Engineer: The starting design is a nanobody against a bacterial DUF1801 domain-containing protein. How does it sit?

Target: MQEFKADNIDQYIALFSPEVQKRLSEIREMVHEQVPGVEETIKYNMPTFFLQGNLLHFAAYKNHIAMYPAPGGDSALAKEIEPYIKGKSTLQFPLKNDLPYDLIRKIIIALVRDHKSRHQIKNQVS

Starting nanobody: QVQLVESGGGLVQAGGSLRLSCAASGSTEDIFGFGWYRQAPGKQRELVAAIIGDDDTYYADSVKGRFTLSRDNAKNTVYLQMNSLKPEDTAVYYCNVMSSNGYWGQGTQVTVSS

Analyst: All structures and binding effects here are computed, not measured. In the binder's CDR1 loop, Phe32 rests against target His57, Tyr68 and Pro69, and Asp30 forms a salt bridge with target Arg118. In CDR2, Ile52 meets target Met46 and Tyr68. In CDR3, Met98 lies against target Tyr44, while Ser100 hydrogen-bonds to target Asn54 and Arg118.

Engineer: Would the first swap, D30Q, be expected to raise or lower binding?

Analyst: Neither; predicted binding stays about the same. Neutral glutamine still leans on target Arg118 but gives up the salt bridge. A new bridge between binder Asp55 and target Lys86 may compensate. The starting design remains the current lead.

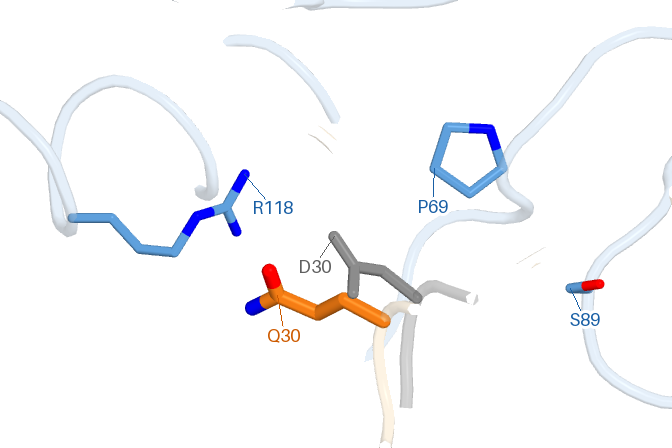
D30Q beside target Pro69, Ser89 and Arg118, with the old side chain gray, the new one orange and target residues blue. Here and below, any dashes link polar atoms that lie close in one sampled model; the text follows the consensus of the predictions, so the two can differ.

Engineer: Is Y59F/S100R predicted to be a stronger binder, a weaker one, or no different?

Analyst: No change is predicted, so neither swap stays. Binder position 59 loses a faint contact with target Met1. Binder Arg100 trades serine's hydrogen bonds for a salt bridge to target Asp114, but sits near the target's positive Arg118, so attraction and repulsion may cancel.

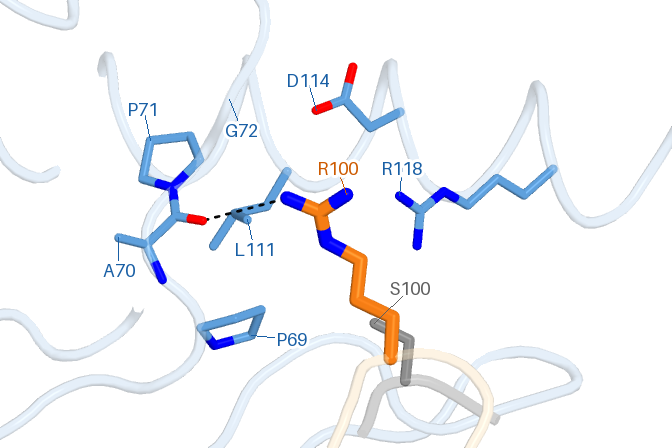
S100R with target Pro69, Asp114 and Arg118.

Engineer: Does E29D/G53K weaken or strengthen modelled binding?

Analyst: It weakens predicted binding. Binder Glu29 has no stable contact, and Gly53 only grazes target Thr90. Lysine may crowd that spot, but the variant has no reliable pose to explain the loss.

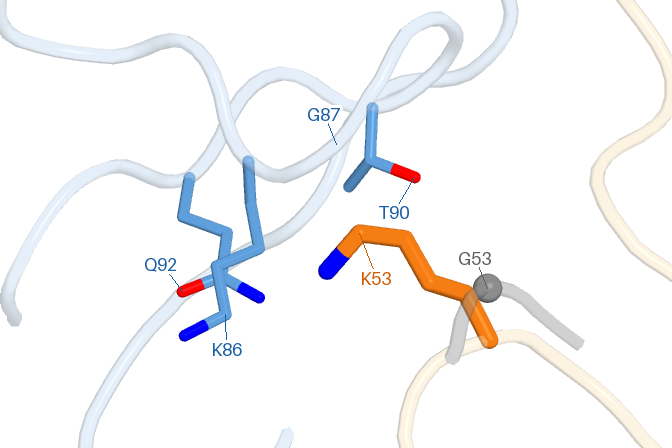
G53K near target Lys86, Gly87 and Thr90.

Engineer: Would N101D be expected to raise or lower binding?

Analyst: Raise it greatly, by prediction, making this the current lead. Binder Asn101 only brushes target His119 and Lys122, whereas aspartate settles against His119 with a hydrogen bond. Its negative charge plausibly suits this basic helical patch. Elsewhere, binder Phe32 gains contact with target Ser89, and binder Asp56 bonds to target Tyr61.

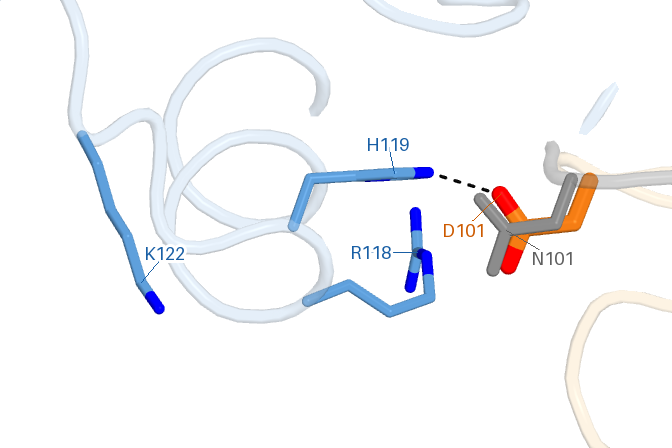
N101D beside target Arg118, His119 and Lys122.

Engineer: Where is D30N/F32L/I52L/G53S predicted to fall: stronger, weaker or unchanged?

Analyst: Much weaker, the prediction says. It alters binder Phe32 and Ile52, both touching target Tyr68, along with the more lightly engaged Asp30 and Gly53. No dependable pose emerges, and no single swap can be blamed.

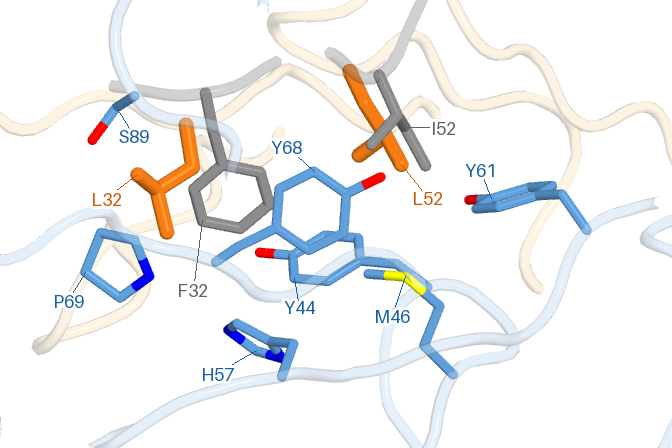
F32L and I52L among target Met46, His57, Tyr68 and Pro69.

Engineer: Does D30N alone weaken or strengthen predicted binding?

Analyst: It weakens modelled binding. In the current lead, Asp30 rests on target Pro69; asparagine only skims target Pro69, Ser89 and Arg118. Charge alone is a doubtful explanation, since neutral glutamine is tolerated in the starting design.

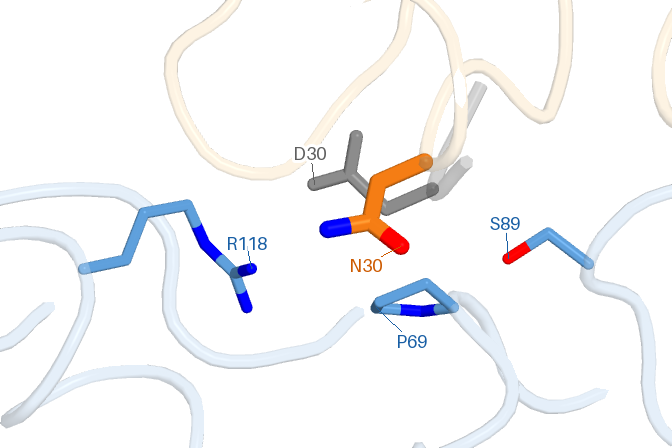
D30N near target Pro69, Ser89 and Arg118.

Engineer: Is F34Y/I52L predicted to raise or lower binding?

Analyst: It is expected to raise it, and both swaps join the current lead. Binder position 34 has no lasting target contact before or after. Leucine at 52 keeps target Met46 and Tyr68 but leaves Met1. The benefit may be indirect: binder Asp54, Asp56 and Ser99 gain hydrogen bonds to target Gly87, His64 and Tyr44, respectively.

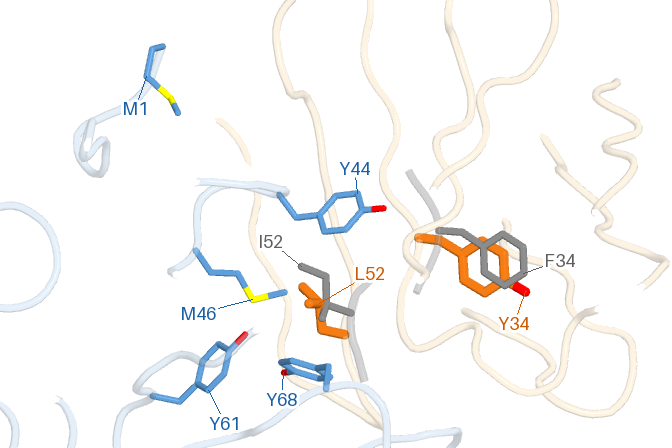
I52L and F34Y with target Tyr44, Met46 and Tyr68.

Engineer: How do the predictions sort M98E/S100Y: stronger, weaker or unchanged?

Analyst: Far weaker, as computed. Binder Glu98 adds hydrogen bonds to target Asn54 and His57, while Tyr100 replaces serine's bonds with packing against target Pro69 and Arg118. The nanobody shifts, losing backbone bonds to target Lys88 and Tyr44, which may outweigh the gains.

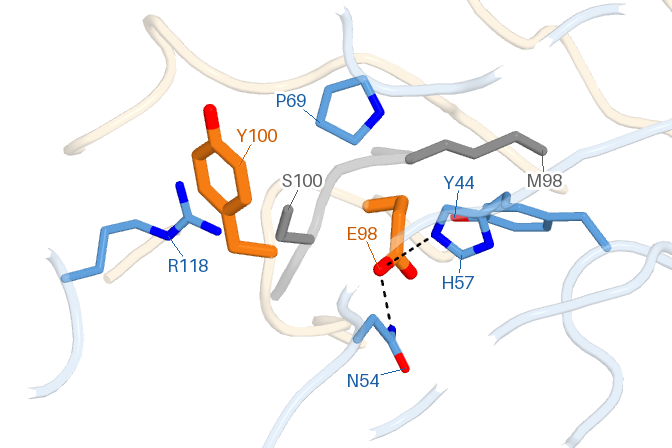
S100Y and M98E with target Asn54, His57, Pro69 and Arg118.

Engineer: Does T28Y/L52V/M98V/D101W weaken or strengthen computed binding?

Analyst: It sharply weakens predicted binding. The valines shorten binder side chains touching target Met46, Tyr68 and Tyr44, and tryptophan replaces the previously favorable Asp101. Binder Thr28 contributes a backbone bond to target Lys88. Any of these could matter; without a trustworthy pose, the cause stays open.

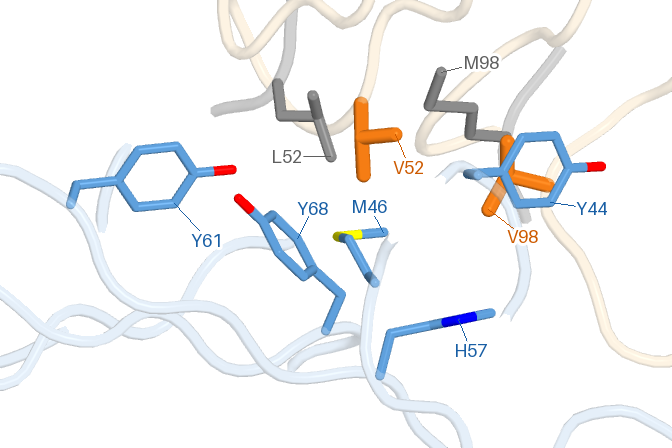
L52V and M98V near target Tyr44, Met46 and Tyr68.

Engineer: Against the current lead, would M98E/G102D be expected to raise or lower binding?

Analyst: Lower it, as modelled. Both new carboxylates form salt bridges with target Lys43, and binder Glu98 bonds to target Asn54 and His57. But the pose moves, and binder Phe32 loses target Tyr44 and Ser89. The charge pairing may come at the expense of that packing.

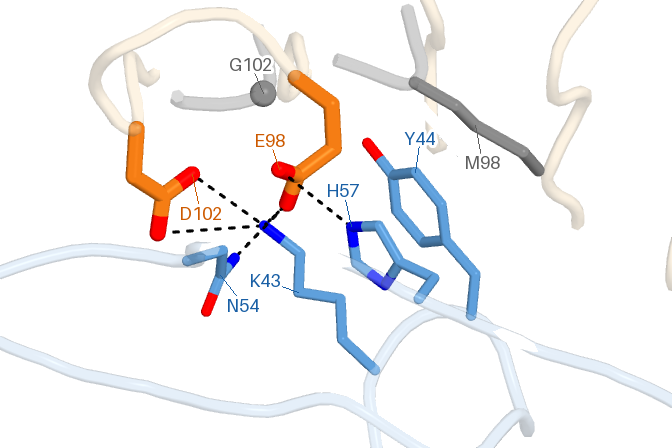
M98E and G102D beside target Lys43, Tyr44, Asn54 and His57.

Engineer: And the prediction for G102D by itself: stronger, weaker or no change?

Analyst: A much weaker binder is expected. Where glycine just grazes target Tyr44, aspartate pairs with target Lys43 and bonds to Asn54. Target Tyr44 gains binder Tyr37 and Leu47 as neighbors but loses binder Phe32 and Ser99, apparently a poor exchange in this design.

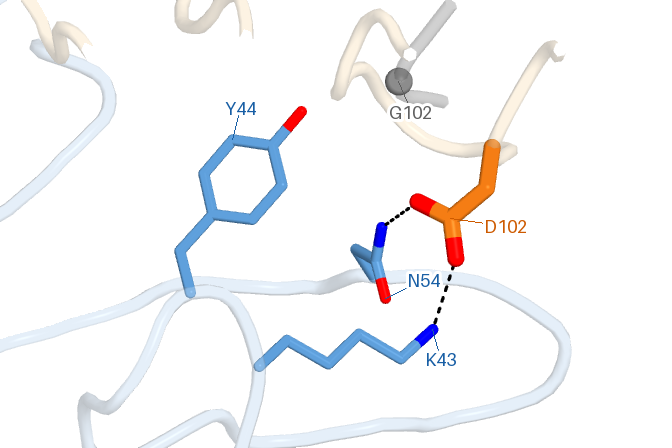
G102D with target Lys43, Tyr44 and Asn54.

Engineer: Is I31L/F32V expected to weaken or strengthen binding?

Analyst: It greatly weakens computed binding. The binder's Phe32 ring spans target Tyr44, Met46, His57, Tyr68, Pro69 and Ser89; the smaller valine reaches only Tyr68 and Pro69. Binder position 31 also loses its faint contacts, and the nanobody repositions.

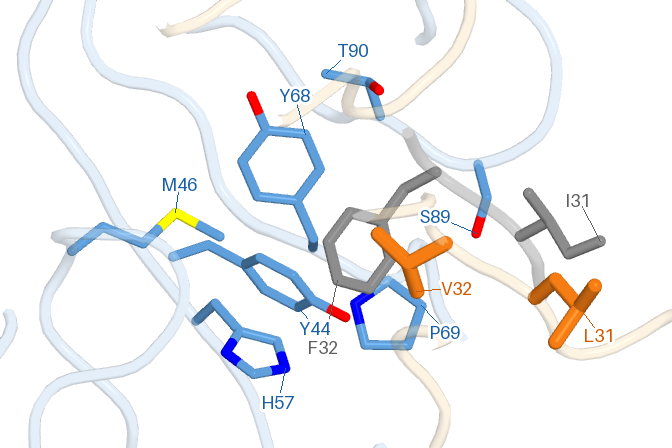
F32V and I31L among target Tyr44, His57, Tyr68 and Pro69.

Engineer: Would F32L alone be expected to raise or lower binding?

Analyst: Lower it substantially, by prediction. Leucine retains only target Pro69, and the shifted binder loses backbone bonds to target Lys88 and Tyr44. This round suggests that the current lead's pose depends on the broad aromatic ring.

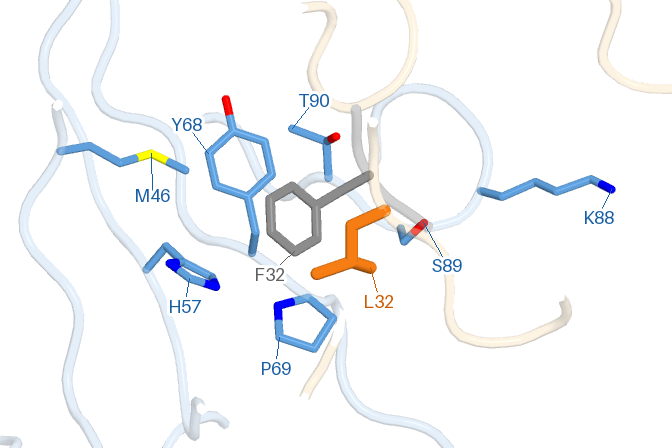
F32L near target Met46, His57, Tyr68 and Pro69.

Engineer: In which bin do the predictions put F32L/L52I/S100Y/G102D: stronger, weaker or unchanged?

Analyst: Stronger, as modelled, and it becomes the current lead. In a shifted pose, binder Leu32 touches target Tyr68 and Pro69, while Ile52 adds target Tyr44. Binder Tyr100 lies against target Arg118, and Asp102 engages target Lys43 and Asn54. The binder's framework residues Tyr37 and Leu47 also close on target Tyr44.

F32L and G102D are each predicted to hurt badly alone, so the swaps appear to depend on one another. Perhaps together they suit a new seating around target Tyr44 that no longer needs the phenylalanine.

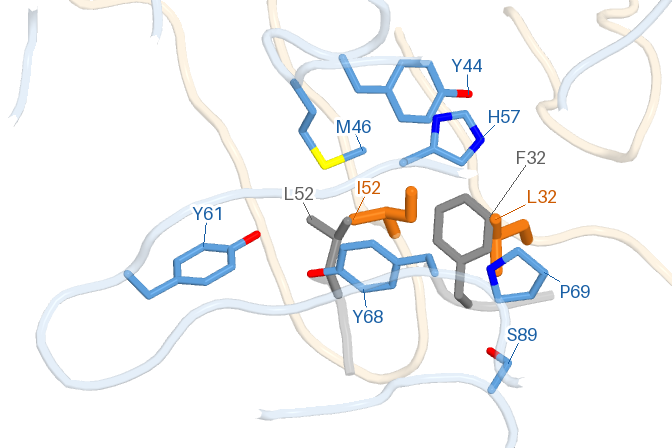
F32L and L52I with target Tyr44, Met46, Tyr68 and Pro69.

Engineer: Does I52F/D54Y weaken or strengthen modelled binding?

Analyst: Neither; predicted binding is steady, and the current lead stands. Binder Phe52 meets the same target residues as isoleucine. Binder Tyr54 gives up aspartate's bond to the target's Lys88 backbone but adds packing against target Lys86, possibly an even trade.

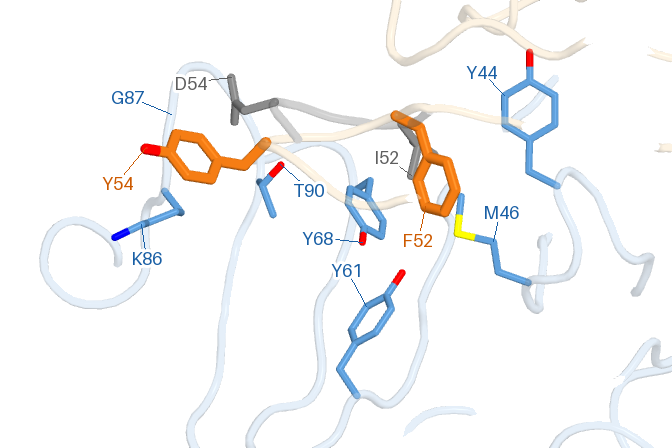
I52F and D54Y beside target Met46, Tyr68, Lys86 and Thr90.

Engineer: Is I52Y/G53D predicted to raise or lower binding?

Analyst: Lower it, as computed. Binder Tyr52 bonds to the target's Tyr44 backbone, and Asp53 bonds along target Lys88, Ser89 and Thr90, where glycine hardly engages. Yet binder Gly35, Tyr37 and Ala50 lose their contacts with target Tyr44, which may cost more than the new bonds return.

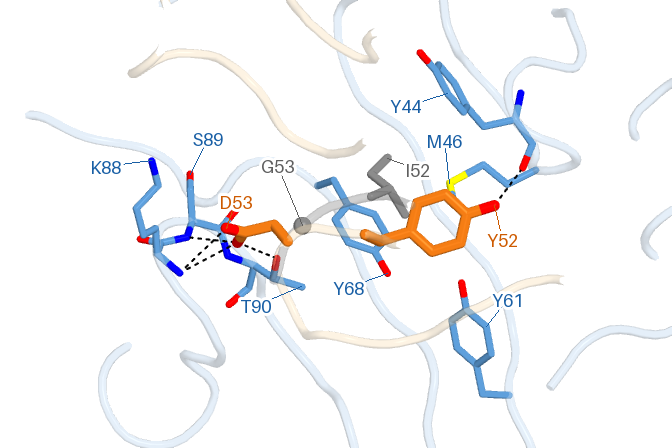
I52Y and G53D with target Tyr44, Tyr68, Lys88 and Thr90.

Engineer: Is M98Y/Y100E expected to be stronger, weaker or no different?

Analyst: Far weaker, by prediction. Binder Tyr98 keeps methionine's neighbors and bonds to target His57, though the backbone bond to target Tyr44 goes. Binder Glu100 gains a salt bridge with target Arg118 and bonds to target His115 and His119. These contacts don't explain so large a loss.

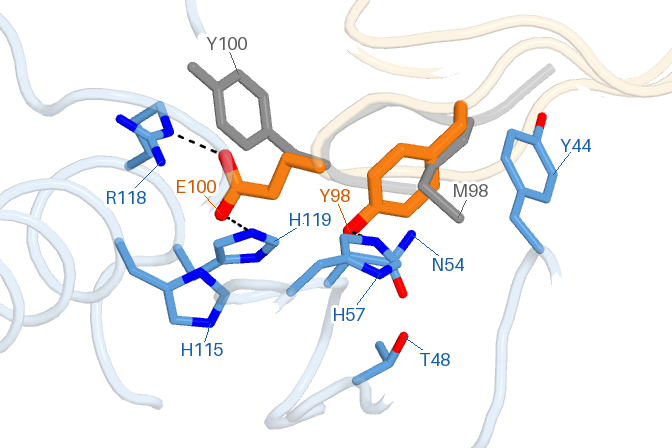
M98Y and Y100E near target Tyr44, His57, His115 and Arg118.

Engineer: Does Y58R/M98E weaken or strengthen computed binding?

Analyst: It strengthens predicted binding, and both swaps are kept. Binder Tyr58 simply rests on target Asn45; the long arginine bonds to target Tyr61 and the backbone of Tyr44 and Asn45, and lies against Met46. Binder Glu98 keeps packing against target Tyr44 while bonding to target Asn54 and His57. M98E also appears in two losing rounds, so arginine, the new pose or both may make the difference.

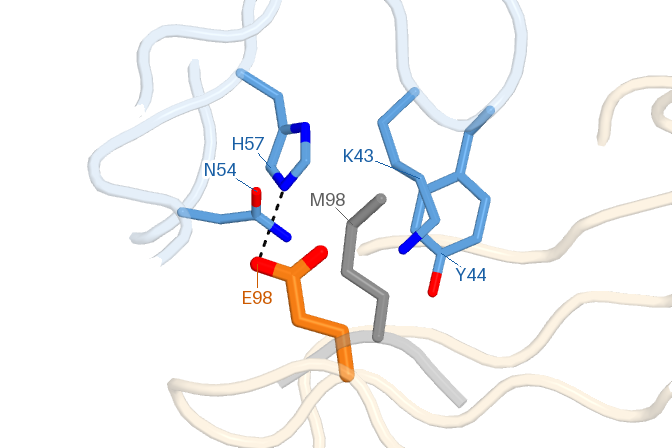
M98E beside target Lys43, Tyr44, Asn54 and His57.

Engineer: Which design is best overall?

Analyst: That one, with a confidently modelled interface and far better predicted binding than the start. It carries F32L/F34Y/Y58R/M98E/S100Y/N101D/G102D, with position 52 back to isoleucine.

Final nanobody: QVQLVESGGGLVQAGGSLRLSCAASGSTEDILGYGWYRQAPGKQRELVAAIIGDDDTRYADSVKGRFTLSRDNAKNTVYLQMNSLKPEDTAVYYCNVESYDDYWGQGTQVTVSS

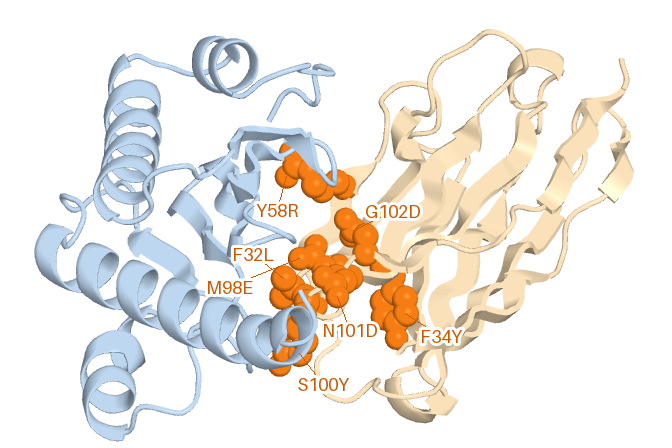
The final complex, with the target pale blue, the binder pale orange and side chains that differ from the start as orange spheres.

Engineer: What does this target want from a binder?

Analyst: The predictions favor surrounding target Tyr44 with binder Tyr37, Leu47, Ala50 and Ile52, and covering target Tyr68 with hydrophobic side chains at binder positions 32 and 52. Around that core, the favored design has hydrogen-bonding groups: binder Asp54 for target Ser89 and Thr90, binder Arg58 for the target backbone at Tyr44 and Asn45, and binder Glu98 for target Asn54 and His57. Binder Tyr100 covers target Arg118, while acidic Asp101 and Asp102 pair with target Lys122 and Lys43. Only N101D shows a predicted gain as a single swap.

The predictions disfavor shrinking binder Phe32 or adding Asp102 in isolation, and every variant replacing binder Gly53 fares worse, though always alongside other swaps. They also caution against adding salt bridges or hydrogen bonds at the cost of packing around target Tyr44.